A proline sits at the heart of this site, on an exposed helix with arginines nearby. The target is a MarR family winged helix-turn-helix transcriptional regulator, and the binder is a 75-residue minibinder. All structures and binding outcomes here are computed predictions, not measurements.

Target sequence: MTSEPIAHAFLDSLQPLLRQLDAGRTLSPGKVGVLRHLAGHGRATAAQLATAVHVSPQGISLAVRELERQELVVKVPDPADKRRWWIEATEAGRQRLDHDSAAGRQWLDRAVEDVLSADERRALAAAVPVLQKLGTRLPDA

Starting binder: SPGGITPSEAYALLVRFLEPVDLRTADEVERARAAFHRYLAERGRSSPEVDEEVDDQFIFLFDVVSELEERRRRQ

Predicted complex (target, then binder):
Amino acid sequence: MTSEPIAHAFLDSLQPLLRQLDAGRTLSPGKVGVLRHLAGHGRATAAQLATAVHVSPQGISLAVRELERQELVVKVPDPADKRRWWIEATEAGRQRLDHDSAAGRQWLDRAVEDVLSADERRALAAAVPVLQKLGTRLPDA
Amino acid sequence: SPGGITPSEAYALLVRFLEPVDLRTADEVERARAAFHRYLAERGRSSPEVDEEVDDQFIFLFDVVSELEERRRRQ
């Protein structure tokens, strides 16, 4: 009998779930990542976004332009440095992020209610703070 | 195609042009800008509207790369 490492089994189990959550989205993952970062952390420079989302400089430049053209973000000049631009989510950008997230949440809420036993729901709830801890303490490469 | 391309079409070409390029310095961004303008000019696809759209994108890209370059120097 072999057992898989916990990280491997966890990731394999997540893939079908993530695909279902993504099915309702109207934005690409990179653009969602930008909006999510801005909504959670406030304004950022494009360089900070590139680092946070793990995207190349040209990739973030293109994503921000597309979001700006859709009026989901704005660029605000830095008063102390005219060459620096801060990126901020607009209300429309926050609403688009909420819309895309809501479809996945609604699907997941129904799945939890319809598919999981009470014991399984408790196990899932107990995992939430563990996942939050992993999400905030990513190892340096 | 006769005449020029729209700024939107130029943007689509720019996306493909930049996809394989690794831009780490301001000099590399400027060389990429010059190369893309040359690419368009050779195909009869330059116009003031297209050039402005392309330059706006490269100005923003220049700012991104310059900030990342500066952060590397401060480490």
């Amino acid at each position: 009998m072999t057992s898989e490492p916990i990280a491997h089994a966890f990731l394999d189990s997540l893939q079908p779930l993530l695909r279902q959550l993504d099915a309702g989205r109207t934005l690409s993952p990179g653009k969602v990542g930008v909006l999510r970062h801005l909504a959670g952390h406030g304004r950022a420079t494009a360089a900070q976004l590139a680092t946070a989302v793990h995207v190349s400089p040209q990739g973030i430049s293109l994503a921000v332009r597309e979001l700006e053209r859709q009026e989901l973000v704005v660029k605000v000049p830095d008063p102390a440095d005219k060459r620096r631009w801060w990126i901020e989510a607009t209300e429309a950008g926050r609403q688009r992020l909420d819309h895309d997230s809501a479809a996945g949440r609604q699907w997941l809420d129904r799945a939890v209610e319809d598919v999981l036993s009470a014991d399984e729901r408790r196990a899932l709830a107990a995992a939430v703070p563990v996942l939050q801890k992993l999400g905030t303490r990513l190892p340096d490469a | 195609s006769p005449g020029g391309i729209t700024p939107s079409e130029a943007y689509a070409l720019l996306v493909r042009f930049l996809e394989p390029v690794d831009l780490r310095t301001a000099d590399e961004v400027e060389r990429a800008r010059a190369a893309f303008h040359r690419y368009l000019a050779e195909r009869g696809r330059s116009s003031p509207e297209v050039d402005e759209e392309v330059d706006d994108q490269f100005i923003f890209l220049f700012d991104v790369v310059s900030e990342l370059e500066e952060r590397r120097r401060r480490q």

The binder's helix 3 covers that proline, Pro57, and reaches target Arg65, while its helix 1 rests against target Leu62. Each trial mutates the parent sequence, the best binder so far.

## Trial 1: E28D/E49D

Binder Glu28 in helix 2 and Glu49 in helix 3 have no lasting target contact. The predicted effect of shortening both is positive, and the mutations are kept. Neither aspartate engages the target, so contacts do not explain the gain.

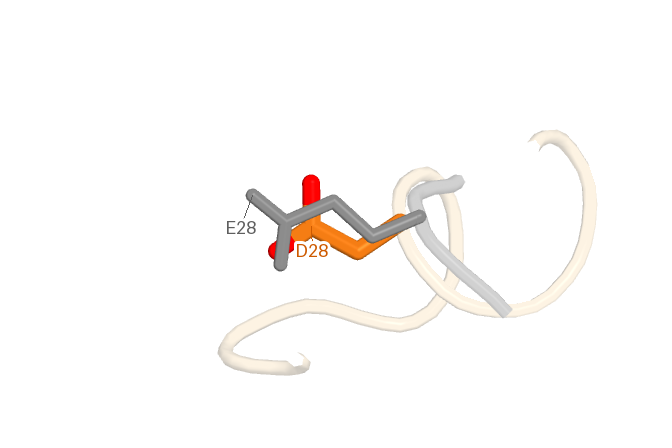
E28D, with no target residue close enough to draw; close-ups show old side chains in gray, new ones in orange and target residues in blue. Here and below, any dashes link polar atoms that lie close in one sampled model; the text counts only contacts that most of the models share.

## Trial 2: E53Q/D63Q

In helix 3, binder Glu53 forms salt bridges with target Arg65 and Arg69, while Asp63 grazes target Arg83 and Trp85. The variant is predicted to engage the target far less strongly than the parent sequence. No reliable pose emerges. Amides cannot form salt bridges, so lost charge pairing is a likely cause.

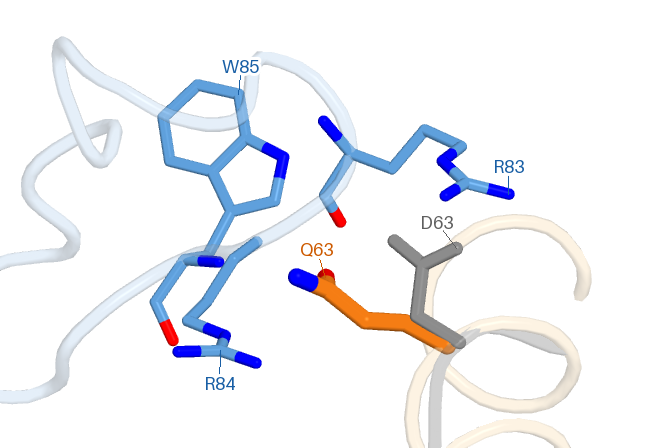
D63Q overlaid on the parent pose, near target Arg83, Arg84 and Trp85.

## Trial 3: V21Y/A26S

Binder loop residue Val21 makes a backbone hydrogen bond to target Gln58; Ala26 in helix 2 is off the interface. Following the mutations, modelled binding is essentially unchanged, and the parent sequence stays. Tyr21 keeps the bond, as expected for a contact made by the backbone.

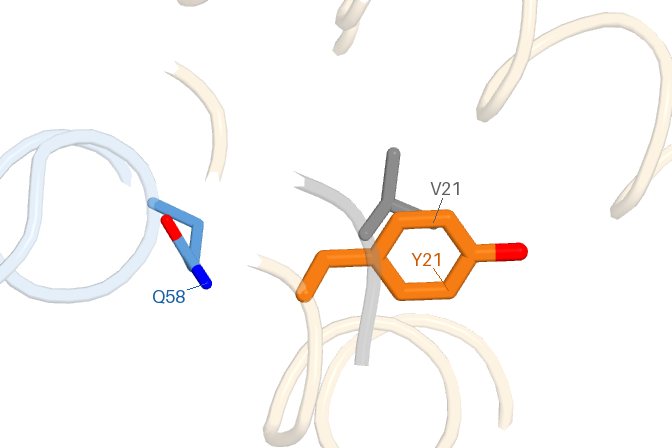
V21Y beside target Gln58.

## Trial 4: E53P/D56L

Binder Glu53 pairs with target Arg65 and Arg69, and Asp56, a turn along, brushes Arg65. The computed effect on binding is strongly negative. The variant cannot be placed confidently, perhaps because it loses acids near the arginines while proline strains helix 3.

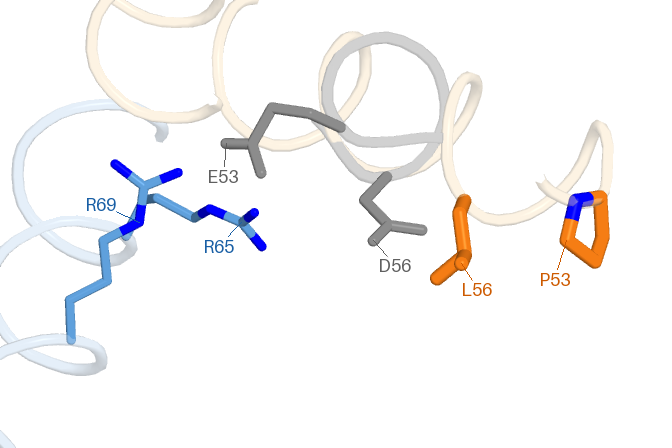
E53P/D56L overlaid on the parent pose, near target Arg65 and Arg69.

## Trial 5: V21F/S66D

Binder Val21 holds target Gln58 through its backbone, while Ser66 in helix 3 has no steady partner. This variant is predicted to bind more strongly and becomes the parent sequence. Phe21 retains the bond, and Asp66 adds a salt bridge to target Arg83. That bridge is a plausible contributor, though neither mutation is tested alone.

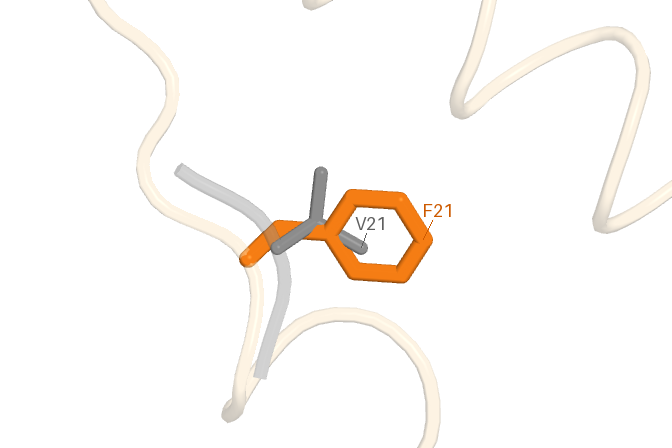
V21F, with no target residue near enough to show.

## Trial 6: L23Y/L61I

Binder loop residue Leu23 lies against target Gln58, and Leu61 in helix 3 nestles among target Pro57, Gln58 and Ser61. After the mutations, the complex shows severely impaired predicted binding. Its geometry is uncertain. Isoleucine branches closer to the backbone and may fit poorly, or tyrosine may crowd the loop.

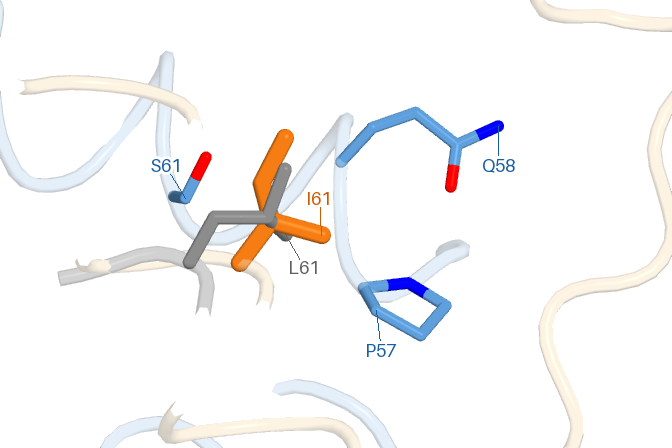
L61I with target Pro57, Gln58 and Ser61.

## Trial 7: Q57Y/V64I

In helix 3, binder Gln57 hydrogen-bonds to target Ser61 and touches Leu62 and Arg65; binder Val64 meets target Pro57. The effect on predicted binding is sharply negative. No dependable pose results. Both replacements are larger, so crowding is possible.

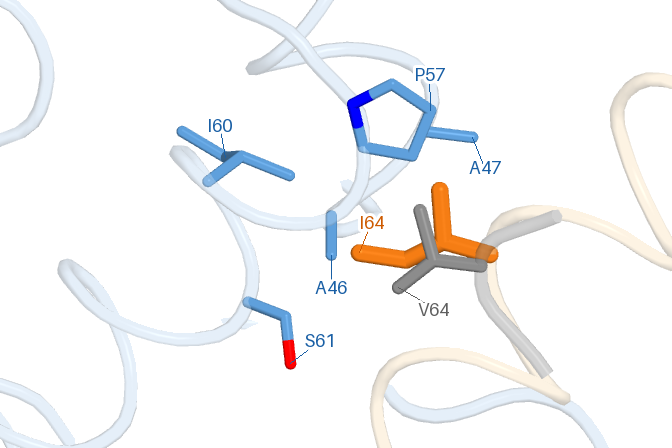
V64I overlaid on the parent pose, near target Ala46, Ala47, Pro57, Ile60 and Ser61.

## Trial 8: L61E/V64M/D66L

Binder Leu61 and Val64 cover target Pro57, and Asp66 pairs with target Arg83. The variant is expected to engage the target much more weakly than the parent sequence. Its placement is unresolved. Burying a charge against proline, lengthening its neighbor and removing a salt bridge could each contribute.

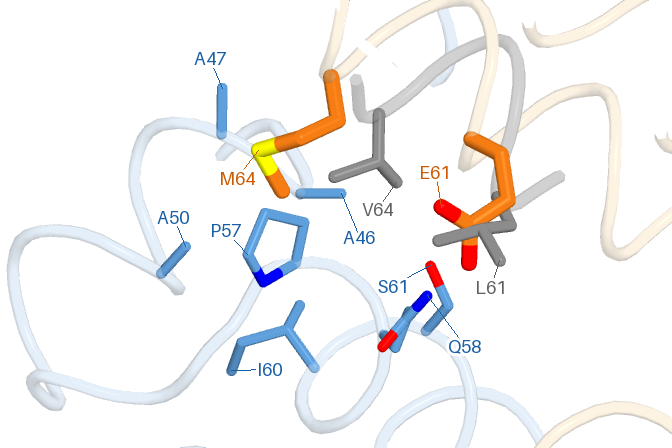
L61E/V64M amid target residues including Pro57, Gln58 and Ser61.

## Trial 9: Y11F/D22E/I59D

Binder Tyr11 in helix 1 contacts target Leu62, Arg65 and Glu66, hydrogen-bonding to Glu66 and the Leu62 backbone. Binder Asp22 (loop) and Ile59 (helix 3) lack stable contacts. Following the mutations, modelled binding improves, and all three carry forward. Phe11 loses the hydrogen bonds but extends its packing to target Arg69, while Glu22 and Asp59 stay uninvolved. The hydroxyl appears dispensable, perhaps because its bonds merely replace bonds to water.

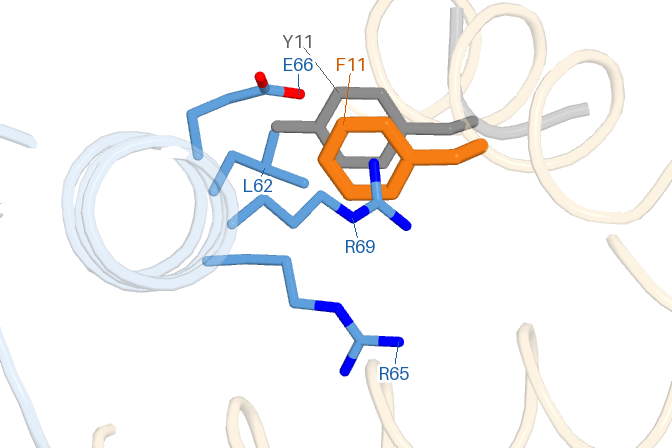
Y11F with target Leu62, Arg65, Glu66 and Arg69.

## Trial 10: F11Y/P20R/R45L/L68A

Binder Phe11 spans target Leu62 to Arg69, and Leu68 in helix 3 covers target Ala47 and Pro57. Binder loop residues Pro20 and Arg45 stand clear. The predicted effect is strongly negative. Tyr11 bonds to the Leu62 backbone but packs less widely, and Ala68 loses Ala47. Binder Leu61 also leaves Pro57, and Leu18 loses packing against target Gln58. Thinner packing probably outweighs new contacts with target Trp85 and Ile87.

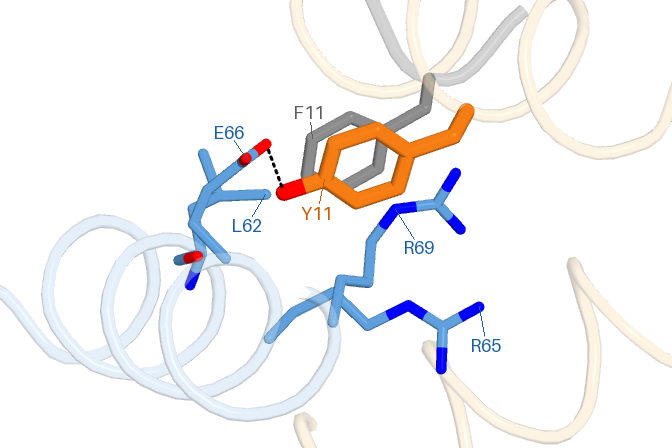
F11Y with target Leu62, Arg65, Glu66 and Arg69.

## Trial 11: F11R/F60Y/E67Y/L68I

Besides binder Phe11 and Leu68, this changes two more helix 3 residues: Phe60, seated among target Ala46, Ser61, Val64 and Lys75, and Glu67, hydrogen-bonded to target Thr45. The variant is predicted to bind far less strongly than the parent sequence. With no trustworthy pose and several interface residues altered, the cause cannot be assigned.

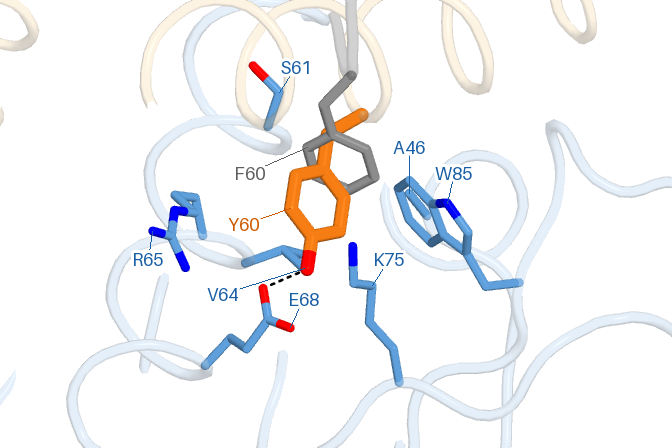
F60Y among target residues including Ala46, Ser61, Val64 and Lys75.

## Trial 12: E42A/D56R

Binder Glu42 in helix 2 is off the interface, and Asp56 only skims target Arg65. After the mutations, the complex shows impaired computed binding. Neither new residue holds the target, and binder Gln57 loses its bonds to target Ser61 and its contact with Leu62. Repulsion between Arg56 and target Arg65 may shift the helix.

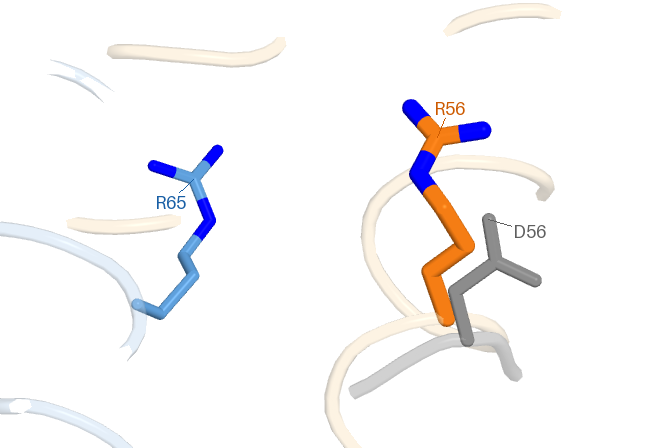
D56R near target Arg65.

## Trial 13: L61F/R71K

Binder Leu61 fits against target Pro57, Gln58 and Ser61; Arg71, late in helix 3, grazes target Gln48 and Thr51. The modelled effect on binding is heavily negative. Phe61 trades Pro57 for target Leu62, Lys71 brushes only Thr51, and binder Leu18 loses Gln58. The ring may be too bulky for leucine's place.

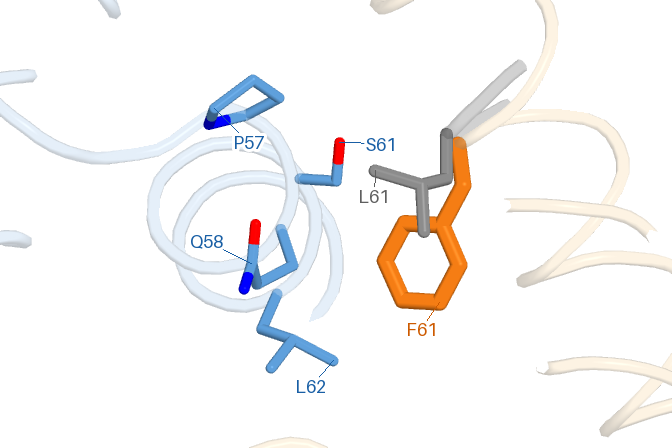
L61F with target Pro57, Gln58, Ser61 and Leu62.

## Trial 14: F11M/L18V/F60Q

In helix 1, binder Phe11 covers the patch around target Leu62, and Leu18 holds target Gln58. Binder Phe60 fills the hollow by target Val64. The variant is expected to engage the target less strongly than the parent sequence. Val18 keeps its contacts, but Met11 touches only target Arg65, and Gln60 merely hydrogen-bonds to target Lys75. Lost aromatic packing is the likely cost.

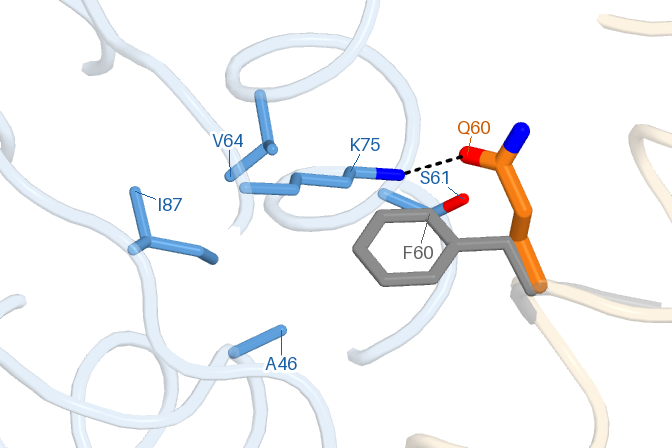
F60Q with target Ala46, Ser61, Val64, Lys75 and Ile87.

## Trial 15: G3P/Q57L/F62V/E69R

Binder Gln57 hydrogen-bonds to target Ser61 and touches Leu62 and Arg65. Binder Gly3 (loop), Phe62 and Glu69 (helix 3) make no persistent contact. Following the mutations, predicted binding improves, and all four join the parent sequence. Leu57 packs against Ser61 and Leu62 without hydrogen bonds, and the others remain clear. A nonpolar side chain may be cheaper to bury here, though its contribution is not isolated.

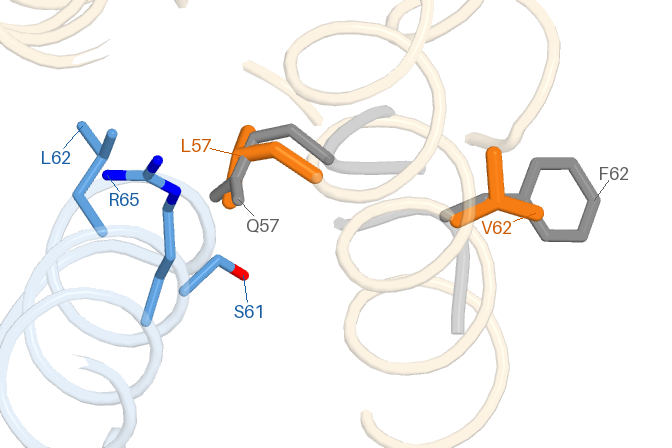
Q57L/F62V with target Ser61, Leu62 and Arg65.

## Trial 16: A34P/A35R/R69E/R71E

Binder Ala34 and Ala35 in helix 2 are off the interface, as is binder Arg69, while Arg71 lightly touches target Ala47 and Gln48. The computed effect is strongly negative. None of the replacements makes steady contact, so the interface explains little. Proline may disrupt helix 2.

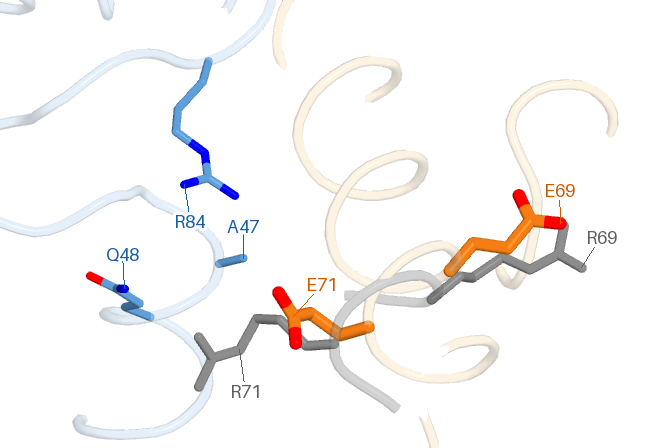
R69E/R71E near target Ala47, Gln48 and Arg84.

## Trial 17: V15I/E53P/F60K/D66S

Binder Val15 in helix 1 touches target Leu62, Phe60 occupies its hollow, and Glu53 and Asp66 pair with target Arg65 and Arg83. The variant is predicted to bind far more weakly than the parent sequence. No clear pose is found, plausibly because the ring and both acids are gone and proline enters helix 3.

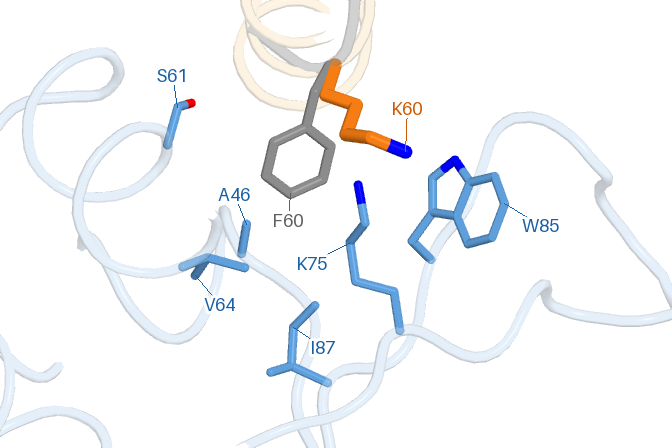
F60K overlaid on the parent pose, near target Ala46, Ser61, Val64, Lys75, Trp85 and Ile87.

## What the predictions favor

The best design comes from trial 15 and also carries the mutations of trials 1, 5 and 9. Its predicted binding is far better than that of the starting binder, with a confidently modelled interface.

Final binder: SPPGITPSEAFALLVRFLEPFELRTADDVERARAAFHRYLAERGRSSPDVDEEVDDLFDFLVDVVDELRERRRRQ

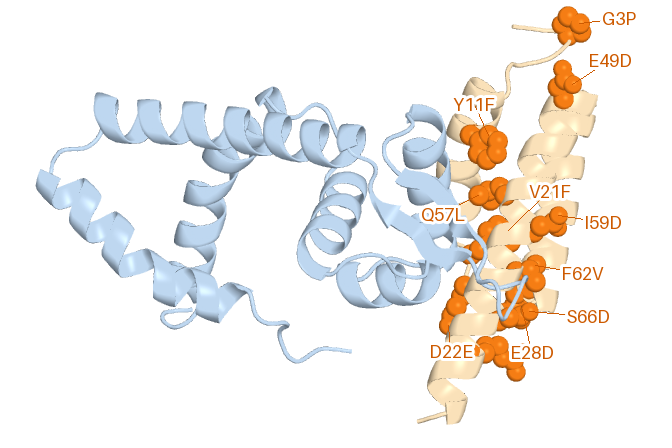
The final complex, with the target pale blue, the binder pale orange and side chains that differ from the start as orange spheres.

The predictions favor an aliphatic cover for target Pro57, made of binder Leu61, Val64, Val65 and Leu68, and a nonpolar ring, Phe60, between target Ala46, Val64 and Trp85. Target Leu62 suits hydrophobic partners: binder Phe11, Leu14, Val15 and Leu57.

Around this core, binder Glu53 pairs with target Arg65, binder Asp63 and Asp66 with target Arg83, and binder Glu67 hydrogen-bonds to target Thr45. The binder backbone at positions 18 and 21 holds target Gln58.

Because mutations come in groups, the cautions are inferences. The predictions argue against removing acids near the target's arginines, replacing binder Phe60 or Leu61, resizing the side chains over target Pro57, and placing proline within a helix.